The target is an HTH LytTR-type domain-containing protein from Rikenellaceae: MGKYLVIETTASLLRIPLESLVYVKAEGNYSRIFTVLDVVKGSKGTLVTYKLGWIHNSLSDVIGDVESKTIVRAGKSHIINLDFVSEINISQQTLALSDCDRFNVVLSDGLSREVLKALKSALGNDNND

The starting design is a 63-residue minibinder: NDDGYMSEEELIEDFKSWLLALDNGEASDEKKEFIQEVVDLLEQQGPKNPEIIELVKKLKKKL

Here is the predicted structure of the unmutated complex.
């Protein structure tokens, strides 16, 4: 029943449950996908010959309204699962992604203060009381 | 634009650029590791384009 990011290459089919998708980072015209297992083990993410925008569009095709507000493009170089965001530090230009004591990853490269402010606003608006 | 799969033309242009950088000693260790990753990915895929096959072979020799 769960939803998946599905990436087909010539030799393989990659199926990633959306709840396990932590972030995607662009490396030039290539994308690197980081799952919970990757960040827990400290493994390199999976490199694919799909551009970041393609991955974002593919996610949009398979996710519902709630997940589309949860898994978002952050600037030119990231897709972030906001359910894992634990800290946005504008002054240090860092974004912490974590899940209790399972993992803690701090991202800094390619995340401008403008992008981080937009993420902060998105999370604040979703928690509006 | 970033909406699509990388075309064969885009791959060829990357590979030619990387060969030049490797030949000139201008690729960092991190860049070499990335190039190796892409080469390995393409070998797994079994490319059919002869130009891509040849460029992959050349890159392997330079890495």
């Amino acid at each position: 029943m769960g939803k998946y990011l599905v990436i087909e290459t010539t030799a393989s089919l990659l199926r990633i449950p959306l709840e396990s998708l932590v972030y995607v980072k662009a490396e030039g015209n290539y994308s690197r996908i980081f799952t919970v297992l990757d960040v827990v083990k400290g493994s390199k993410g999976t490199l694919v010959t799909y551009k970041l925008g393609w991955i974002h569009n593919s996610l949009s095709d398979v996710i519902g309204d709630v997940e589309s507000k949860t898994i978002v493009r952050a600037g030119k170089s990231h897709i972030i699962n906001l359910d894992f965001v634990s800290e946005i530090n504008i002054s240090q230009q860092t974004l912490a992604l974590s899940d209790c004591d399972r993992f803690n990853v701090v991202l800094s490269d390619g995340l401008s203060r403008e992008v981080l402010k937009a993420l902060k606003s998105a999370l604040g608006n979703d928690n509006n009381d | 634009n970033d909406d699509g799969y990388m075309s064969e033309e885009e791959l060829i242009e990357d590979f030619k650029s990387w060969l030049l950088a490797l030949d000139n000693g201008e690729a960092s260790d991190e860049k070499k590791e990335f190039i190796q990753e892409v080469v390995d990915l393409l070998e797994q895929q079994g490319p059919k384009n002869p130009e891509i096959i040849e460029l992959v072979k050349k890159l392997k020799k330079k890495l």

The site centres on target Tyr30 and the stretch from Leu47 to Trp54, with Arg32, Lys44 and Arg73 offering positive charges nearby. The binder lays its N-terminal loop along target residues 49 to 54, while its first two helices gather around Tyr30. All structures and binding outcomes here are predicted, and none has been measured. Each variant is made from, and compared with, the best design so far, called the template.

What does G4Y/Y5M do in the binder's N-terminal loop?

Prediction: The modelled interaction stays about as strong, and the template is unchanged. Binder Tyr4 rests against target Lys51 but lacks the backbone hydrogen bond that glycine makes there. Binder Met5 keeps contact with target Tyr50 and reaches Trp54, giving up the hydrogen bond to Thr49. Gains and losses may cancel.

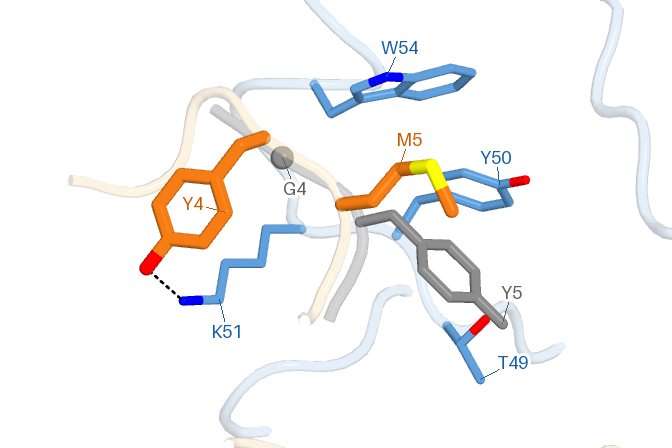
G4Y/Y5M beside target Thr49, Tyr50, Lys51 and Trp54, with old side chains in gray, new ones in orange and target residues in blue. These views use one predicted model apiece and draw its polar contacts as dashes; only those that persist from model to model count as bonds in the text.

How does Y5E fare on its own?

Prediction: This variant is predicted to bind much more tightly and becomes the template. Binder Glu5 still lies against target Tyr50 but loses the contacts with Thr49, so the contacts do not explain the gain. A flexible polar side chain may suit this loop position better than an aromatic ring.

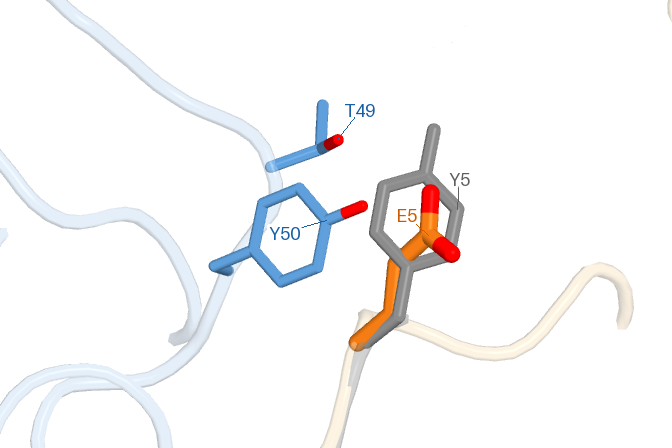
Y5E with target Thr49 and Tyr50.

What follows from G4A/Q44A, in the loop and helix 2?

Prediction: Predicted affinity increases, and both changes are carried forward. Binder Ala4 keeps the backbone hydrogen bond to target Lys51, and binder residue 44 only grazes target Ala11, before and after. Alanine could restrain the loop or favor the helix, but neither change can be credited alone.

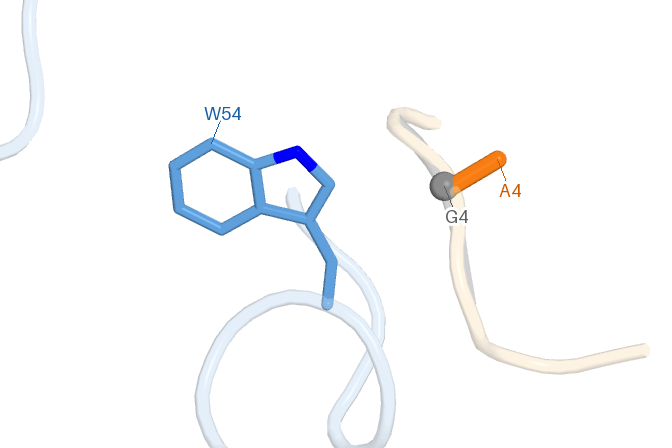
G4A with target Trp54.

What is the effect of D2M/L11A?

Prediction: The pair is predicted to impair binding and is dropped. Binder Asp2 forms a salt bridge with target Arg73 and backbone hydrogen bonds with Gly53 and Trp54, all of which Met2 lacks. In helix 1, Ala11 loses leucine's contact with target Tyr30. New contacts appear along the helices, but the loop's backbone bonds to target Thr49 and Lys51 also go.

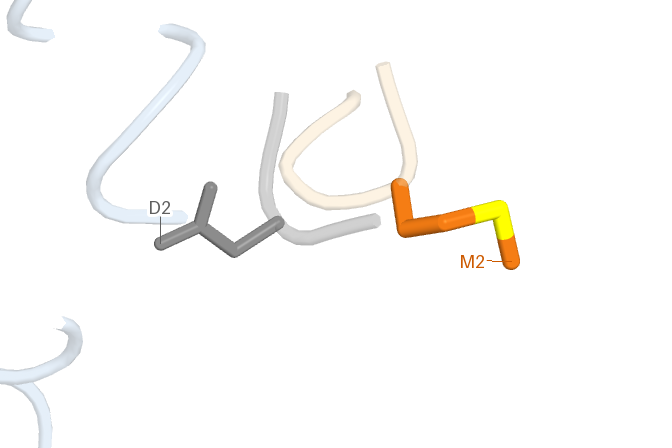
D2M, with the old binder laid onto the new pose and no target residue near enough to draw.

How does E37L in helix 2 compare?

Prediction: The modelled interaction gets weaker, so the template stands. Binder Glu37 makes salt bridges with target Arg32 and Lys44. Leucine can make neither and only brushes target Arg32 and Leu47, which probably leaves little hydrophobic contact to repay the lost charge pairing.

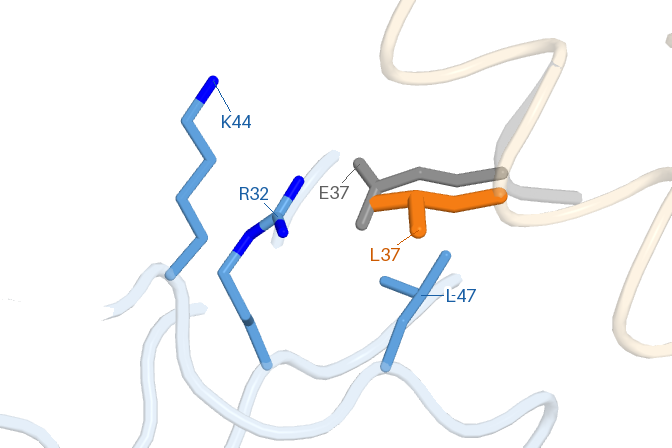
E37L with target Arg32, Lys44 and Leu47.

And E37K, at the same position?

Prediction: Predicted affinity decreases sharply, and Glu37 stays. Binder Lys37 leans on target Leu47, but both salt bridges are gone. Bringing a positive charge toward target Arg32 and Lys44 likely adds repulsion, which would explain why lysine costs more than leucine.

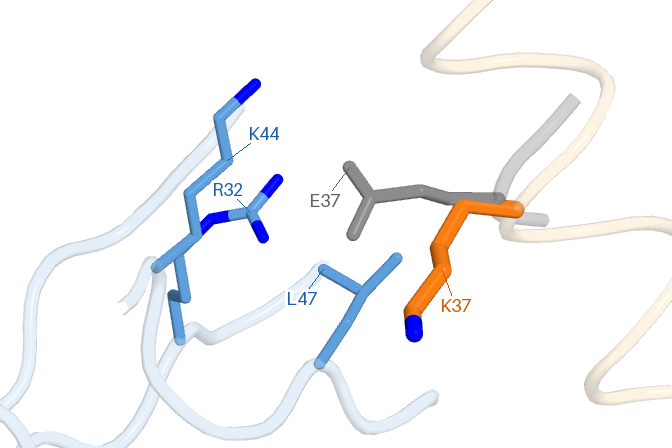
E37K with target Arg32, Lys44 and Leu47.

What happens with D3N/A4S?

Prediction: Predicted affinity is about the same, and neither change is kept. Binder residue 3 skims target Gly53, Trp54 and Asn57 whether charged or neutral. Binder Ser4 preserves the hydrogen bond to target Lys51, which is made through the backbone.

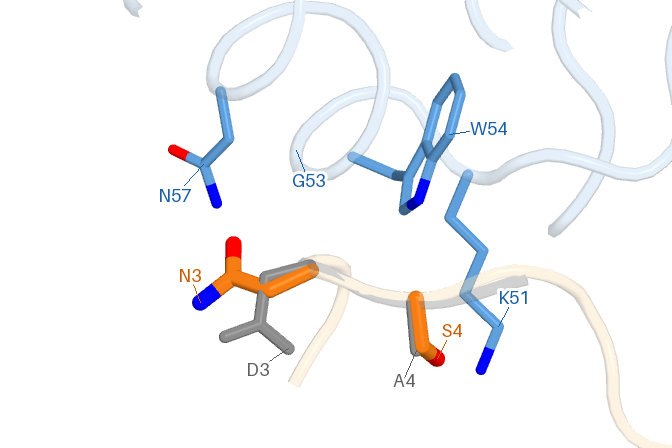
D3N/A4S near target Lys51, Gly53, Trp54 and Asn57.

What does E10N/L11F do in helix 1?

Prediction: This is a far poorer predicted binder and is set aside. The shorter, neutral Asn10 loses the salt bridge to target Lys51. Binder Phe11 contacts target Thr49 as well as Tyr30, yet the loop loses its backbone bonds to Thr49 and Lys51. The missing charge, crowding by the ring, or both may be responsible.

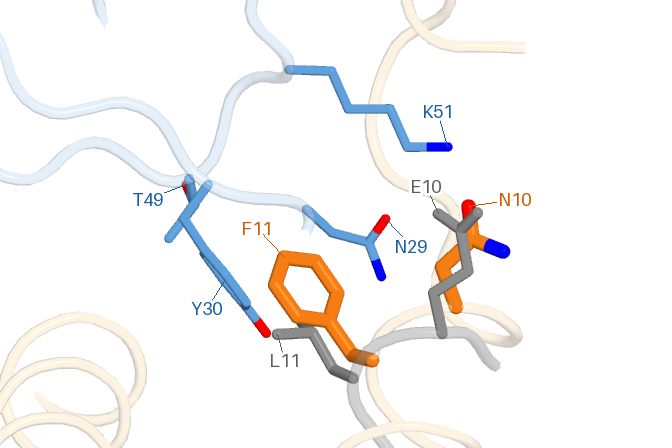
E10N/L11F with target Asn29, Tyr30, Thr49 and Lys51.

How does the design respond to E5V/Q45N?

Prediction: It is predicted to bind more weakly, so the template holds. Binder Val5 still meets target Tyr50. In helix 2, Asn45 retains glutamine's contacts with target Thr9 and Thr10 and adds a hydrogen bond to Thr9. The contacts offer no clear reason for the decline.

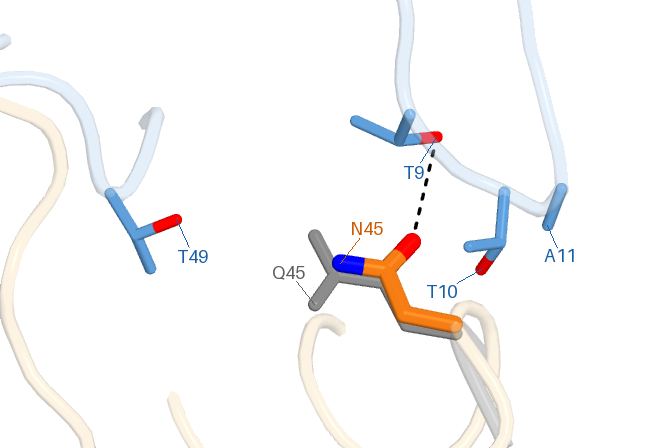
Q45N with target Thr9, Thr10, Ala11 and Thr49.

What comes of A4V/Q45K?

Prediction: The modelled interaction gets much weaker, and the pair is dropped. Binder Val4 keeps its backbone bond to target Lys51. Binder Lys45, however, loses the packing against target Thr9 and the hydrogen bond to Thr10, while binder Leu41 leaves target Val48. This suggests a disturbed helix 2, though the two changes are not separated.

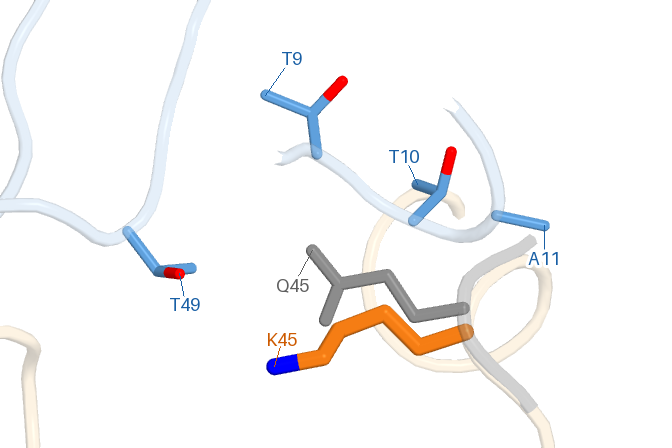
Q45K with target Thr9, Thr10, Ala11 and Thr49.

What if D2Q/D3M replaces both aspartates in the loop?

Prediction: These changes are predicted to impair binding severely and are not kept. Binder Gln2 has no lasting contact with the target, and Met3 only grazes target Trp54. The salt bridge to target Arg73 disappears, along with backbone bonds to Gly53 and Trp54 and the one from binder Ala4 to target Lys51. Asp2 appears to anchor this end of the loop.

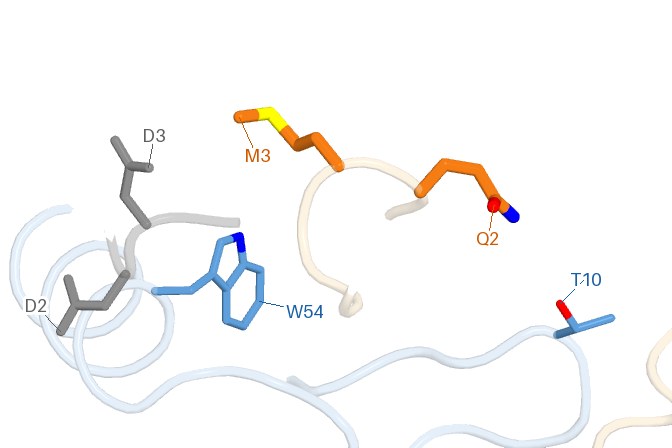
D2Q/D3M with target Thr10 and Trp54, the old binder laid onto the new pose.

How do the aromatic side chains of D2Y/A4W fare?

Prediction: Predicted affinity decreases steeply, leaving the template as it is. Binder Tyr2 finds no stable partner. Binder Trp4 loses the backbone bond to target Lys51 and makes only glancing contact with it, Trp54 and Asn57. The large rings seem unable to replace the loop's polar interactions.

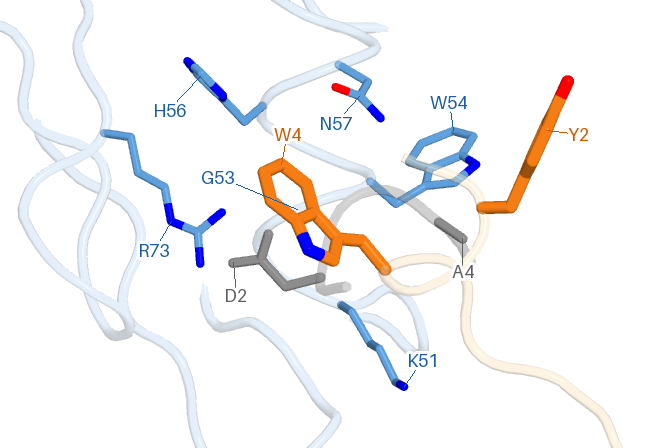
D2Y/A4W near target Lys51, Trp54, Asn57 and Arg73, the old binder laid onto the new pose.

What does E5Q do?

Prediction: The variant is predicted to bind about as tightly, and Glu5 remains. Binder Gln5 sits against target Tyr50 just as glutamate does. Because the two are similar in shape, the earlier gain from Y5E probably owes little to negative charge.

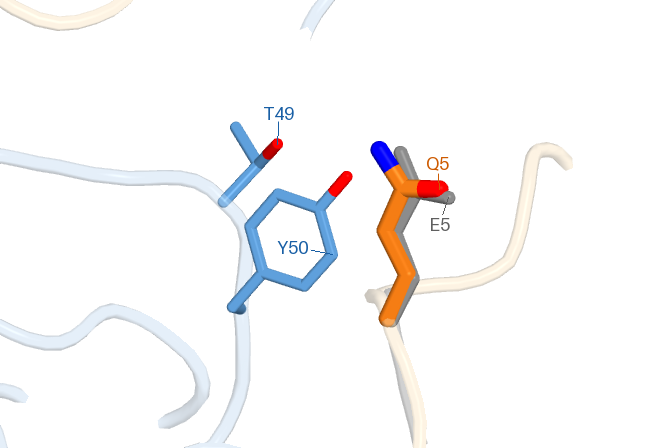
E5Q with target Thr49 and Tyr50.

What is the effect of M6V/L11H?

Prediction: The modelled interaction gets stronger, and this variant becomes the template. Binder Val6 keeps methionine's contacts and its backbone bond to target Thr49, and now also packs against that residue. Binder His11 stays against target Tyr30, adds a hydrogen bond to it and reaches Thr49. Binder Asp14 switches its hydrogen bond from target Tyr30 to Asn29, and binder Gln45 gains one to target Thr49. The pair plausibly improves the fit around Tyr30 and Thr49, but neither change is tested alone.

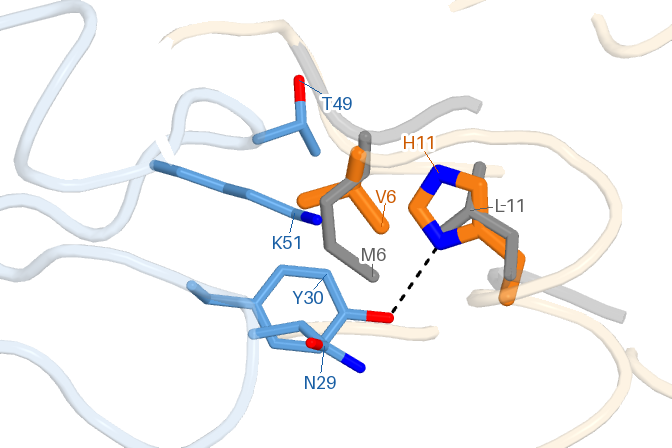
M6V/L11H with target Asn29, Tyr30, Thr49 and Lys51.

How does D3N/A4T compare with this template?

Prediction: There is no clear shift in predicted affinity, and the pair is not adopted. Binder Asn3 stays at the fringe of the site. Binder Thr4 holds the backbone bond to target Lys51, although binder Asn1 loses its own. A small branched side chain thus seems acceptable at position 4.

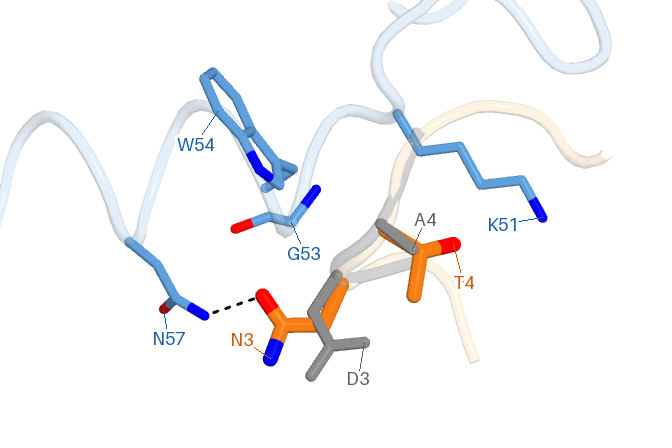
D3N/A4T near target Lys51, Gly53, Trp54 and Asn57.

What happens with H11V/F34L, across helices 1 and 2?

Prediction: The result is a poorer predicted binder, and the template stands. Binder Val11 cannot hydrogen-bond to target Tyr30 through its side chain and scarcely reaches it. Binder Leu34 keeps contact with target Leu47 but loses Glu27. Both smaller side chains give up contact, so either may contribute.

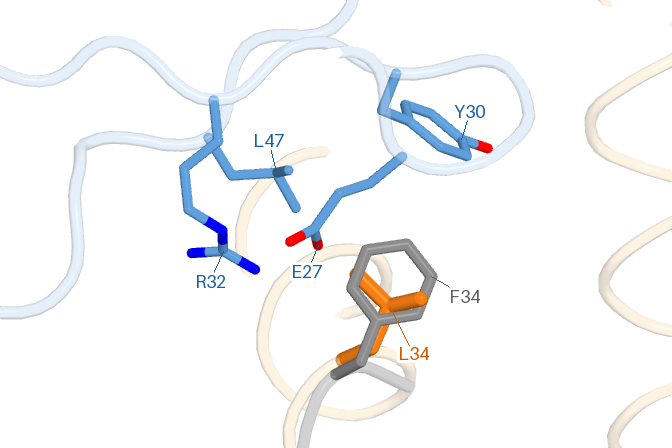
F34L with target Glu27, Tyr30, Arg32 and Leu47.

What does D3N do by itself?

Prediction: Modelled binding is essentially unchanged, so Asp3 stays. Binder Asn3 now settles against target Gly53 and Asn57 and hydrogen-bonds to the latter. Extra contacts at the edge of an interface need not raise predicted affinity.

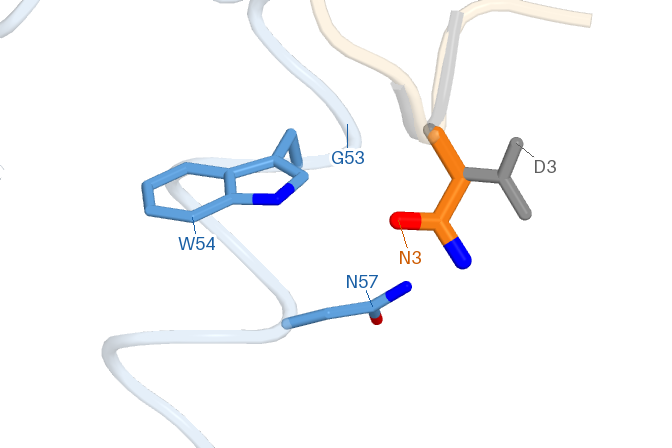
D3N with target Gly53, Trp54 and Asn57.

What follows from E5L/V6I?

Prediction: The variant is predicted to bind more weakly and is set aside. Binder Leu5 adds contact with target Trp54, and binder Ile6 with target Tyr50. However, the loop's backbone bonds from residue 6 to target Thr49 and from Ala4 to target Lys51 are lost. The added hydrophobic contact may come at the expense of backbone alignment.

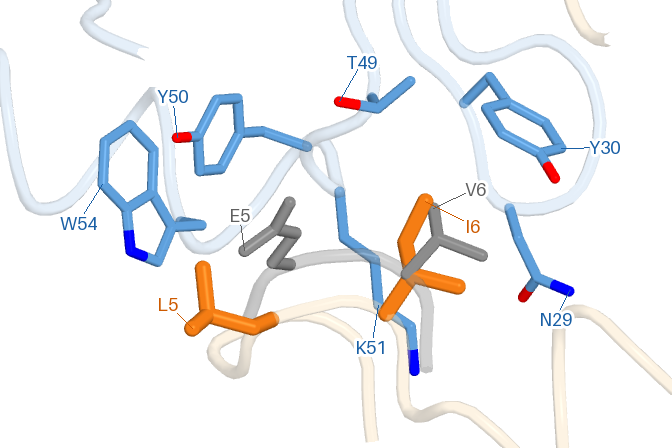
E5L/V6I with target Asn29, Tyr30, Thr49, Tyr50, Lys51 and Trp54.

How does D2S/E5W fare?

Prediction: Predicted affinity decreases greatly, and neither change is kept. Binder Ser2 loses the bonds to target Gly53, Trp54 and Arg73, and binder Ala4 loses its bond to Lys51. Binder Trp5 simply retains contact with target Tyr50. Binder Asp3 takes over the salt bridge to Arg73, apparently without making up for the loop's lost hydrogen bonds.

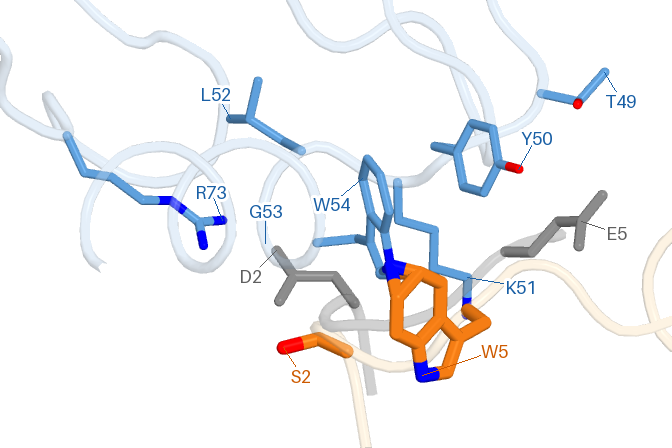
D2S/E5W near target Tyr50, Lys51, Gly53, Trp54 and Arg73.

Which design comes out best overall?

The template carrying G4A/Y5E/M6V/L11H/Q44A is predicted to bind far more tightly than the start, and its interface is modelled with confidence: NDDAEVSEEEHIEDFKSWLLALDNGEASDEKKEFIQEVVDLLEAQGPKNPEIIELVKKLKKKL

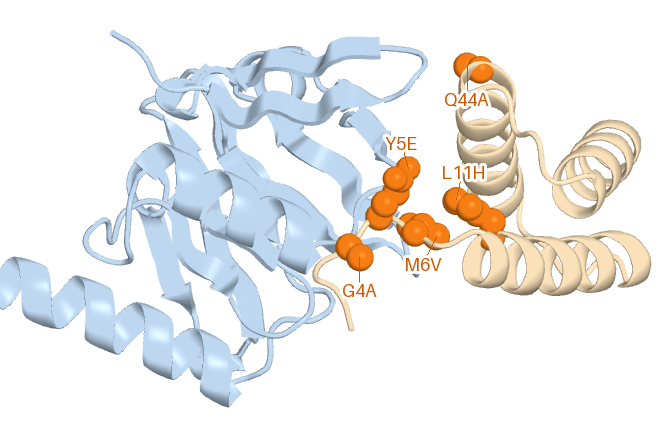
The whole final complex, with the target in pale blue, the binder in pale orange and side chains that differ from the start as orange spheres.

What does this target want from a binder?

The predictions favor acidic side chains facing the target's positive charges: binder Asp2 at Arg73, Glu10 at Lys51, and Glu37 at Arg32 and Lys44. The case is clearest for Glu37, which is changed alone. Every variant lacking Asp2 or Glu10 also loses predicted affinity, though each carries a second change.

They also favor a loop whose backbone hydrogen-bonds to target Thr49, Lys51, Gly53 and Trp54. That loop does best with a small residue such as alanine at position 4, glutamate or glutamine at 5, and valine at 6 alongside histidine at 11 in helix 1. Position 3 accepts aspartate or asparagine. From the helices, binder His11, Trp18 and Val38 surround target Tyr30, binder Phe34 and Leu41 cover target Leu47, and binder Gln45 reaches target Thr9, Thr10 and Thr49. Of these, Trp18, Val38 and Leu41 are never varied.

The predictions argue against removing the acidic anchors, placing lysine at 37 or possibly 45, and shrinking residue 11 away from target Tyr30. They also give no reward for hydrophobic bulk in the loop when it costs backbone hydrogen bonds.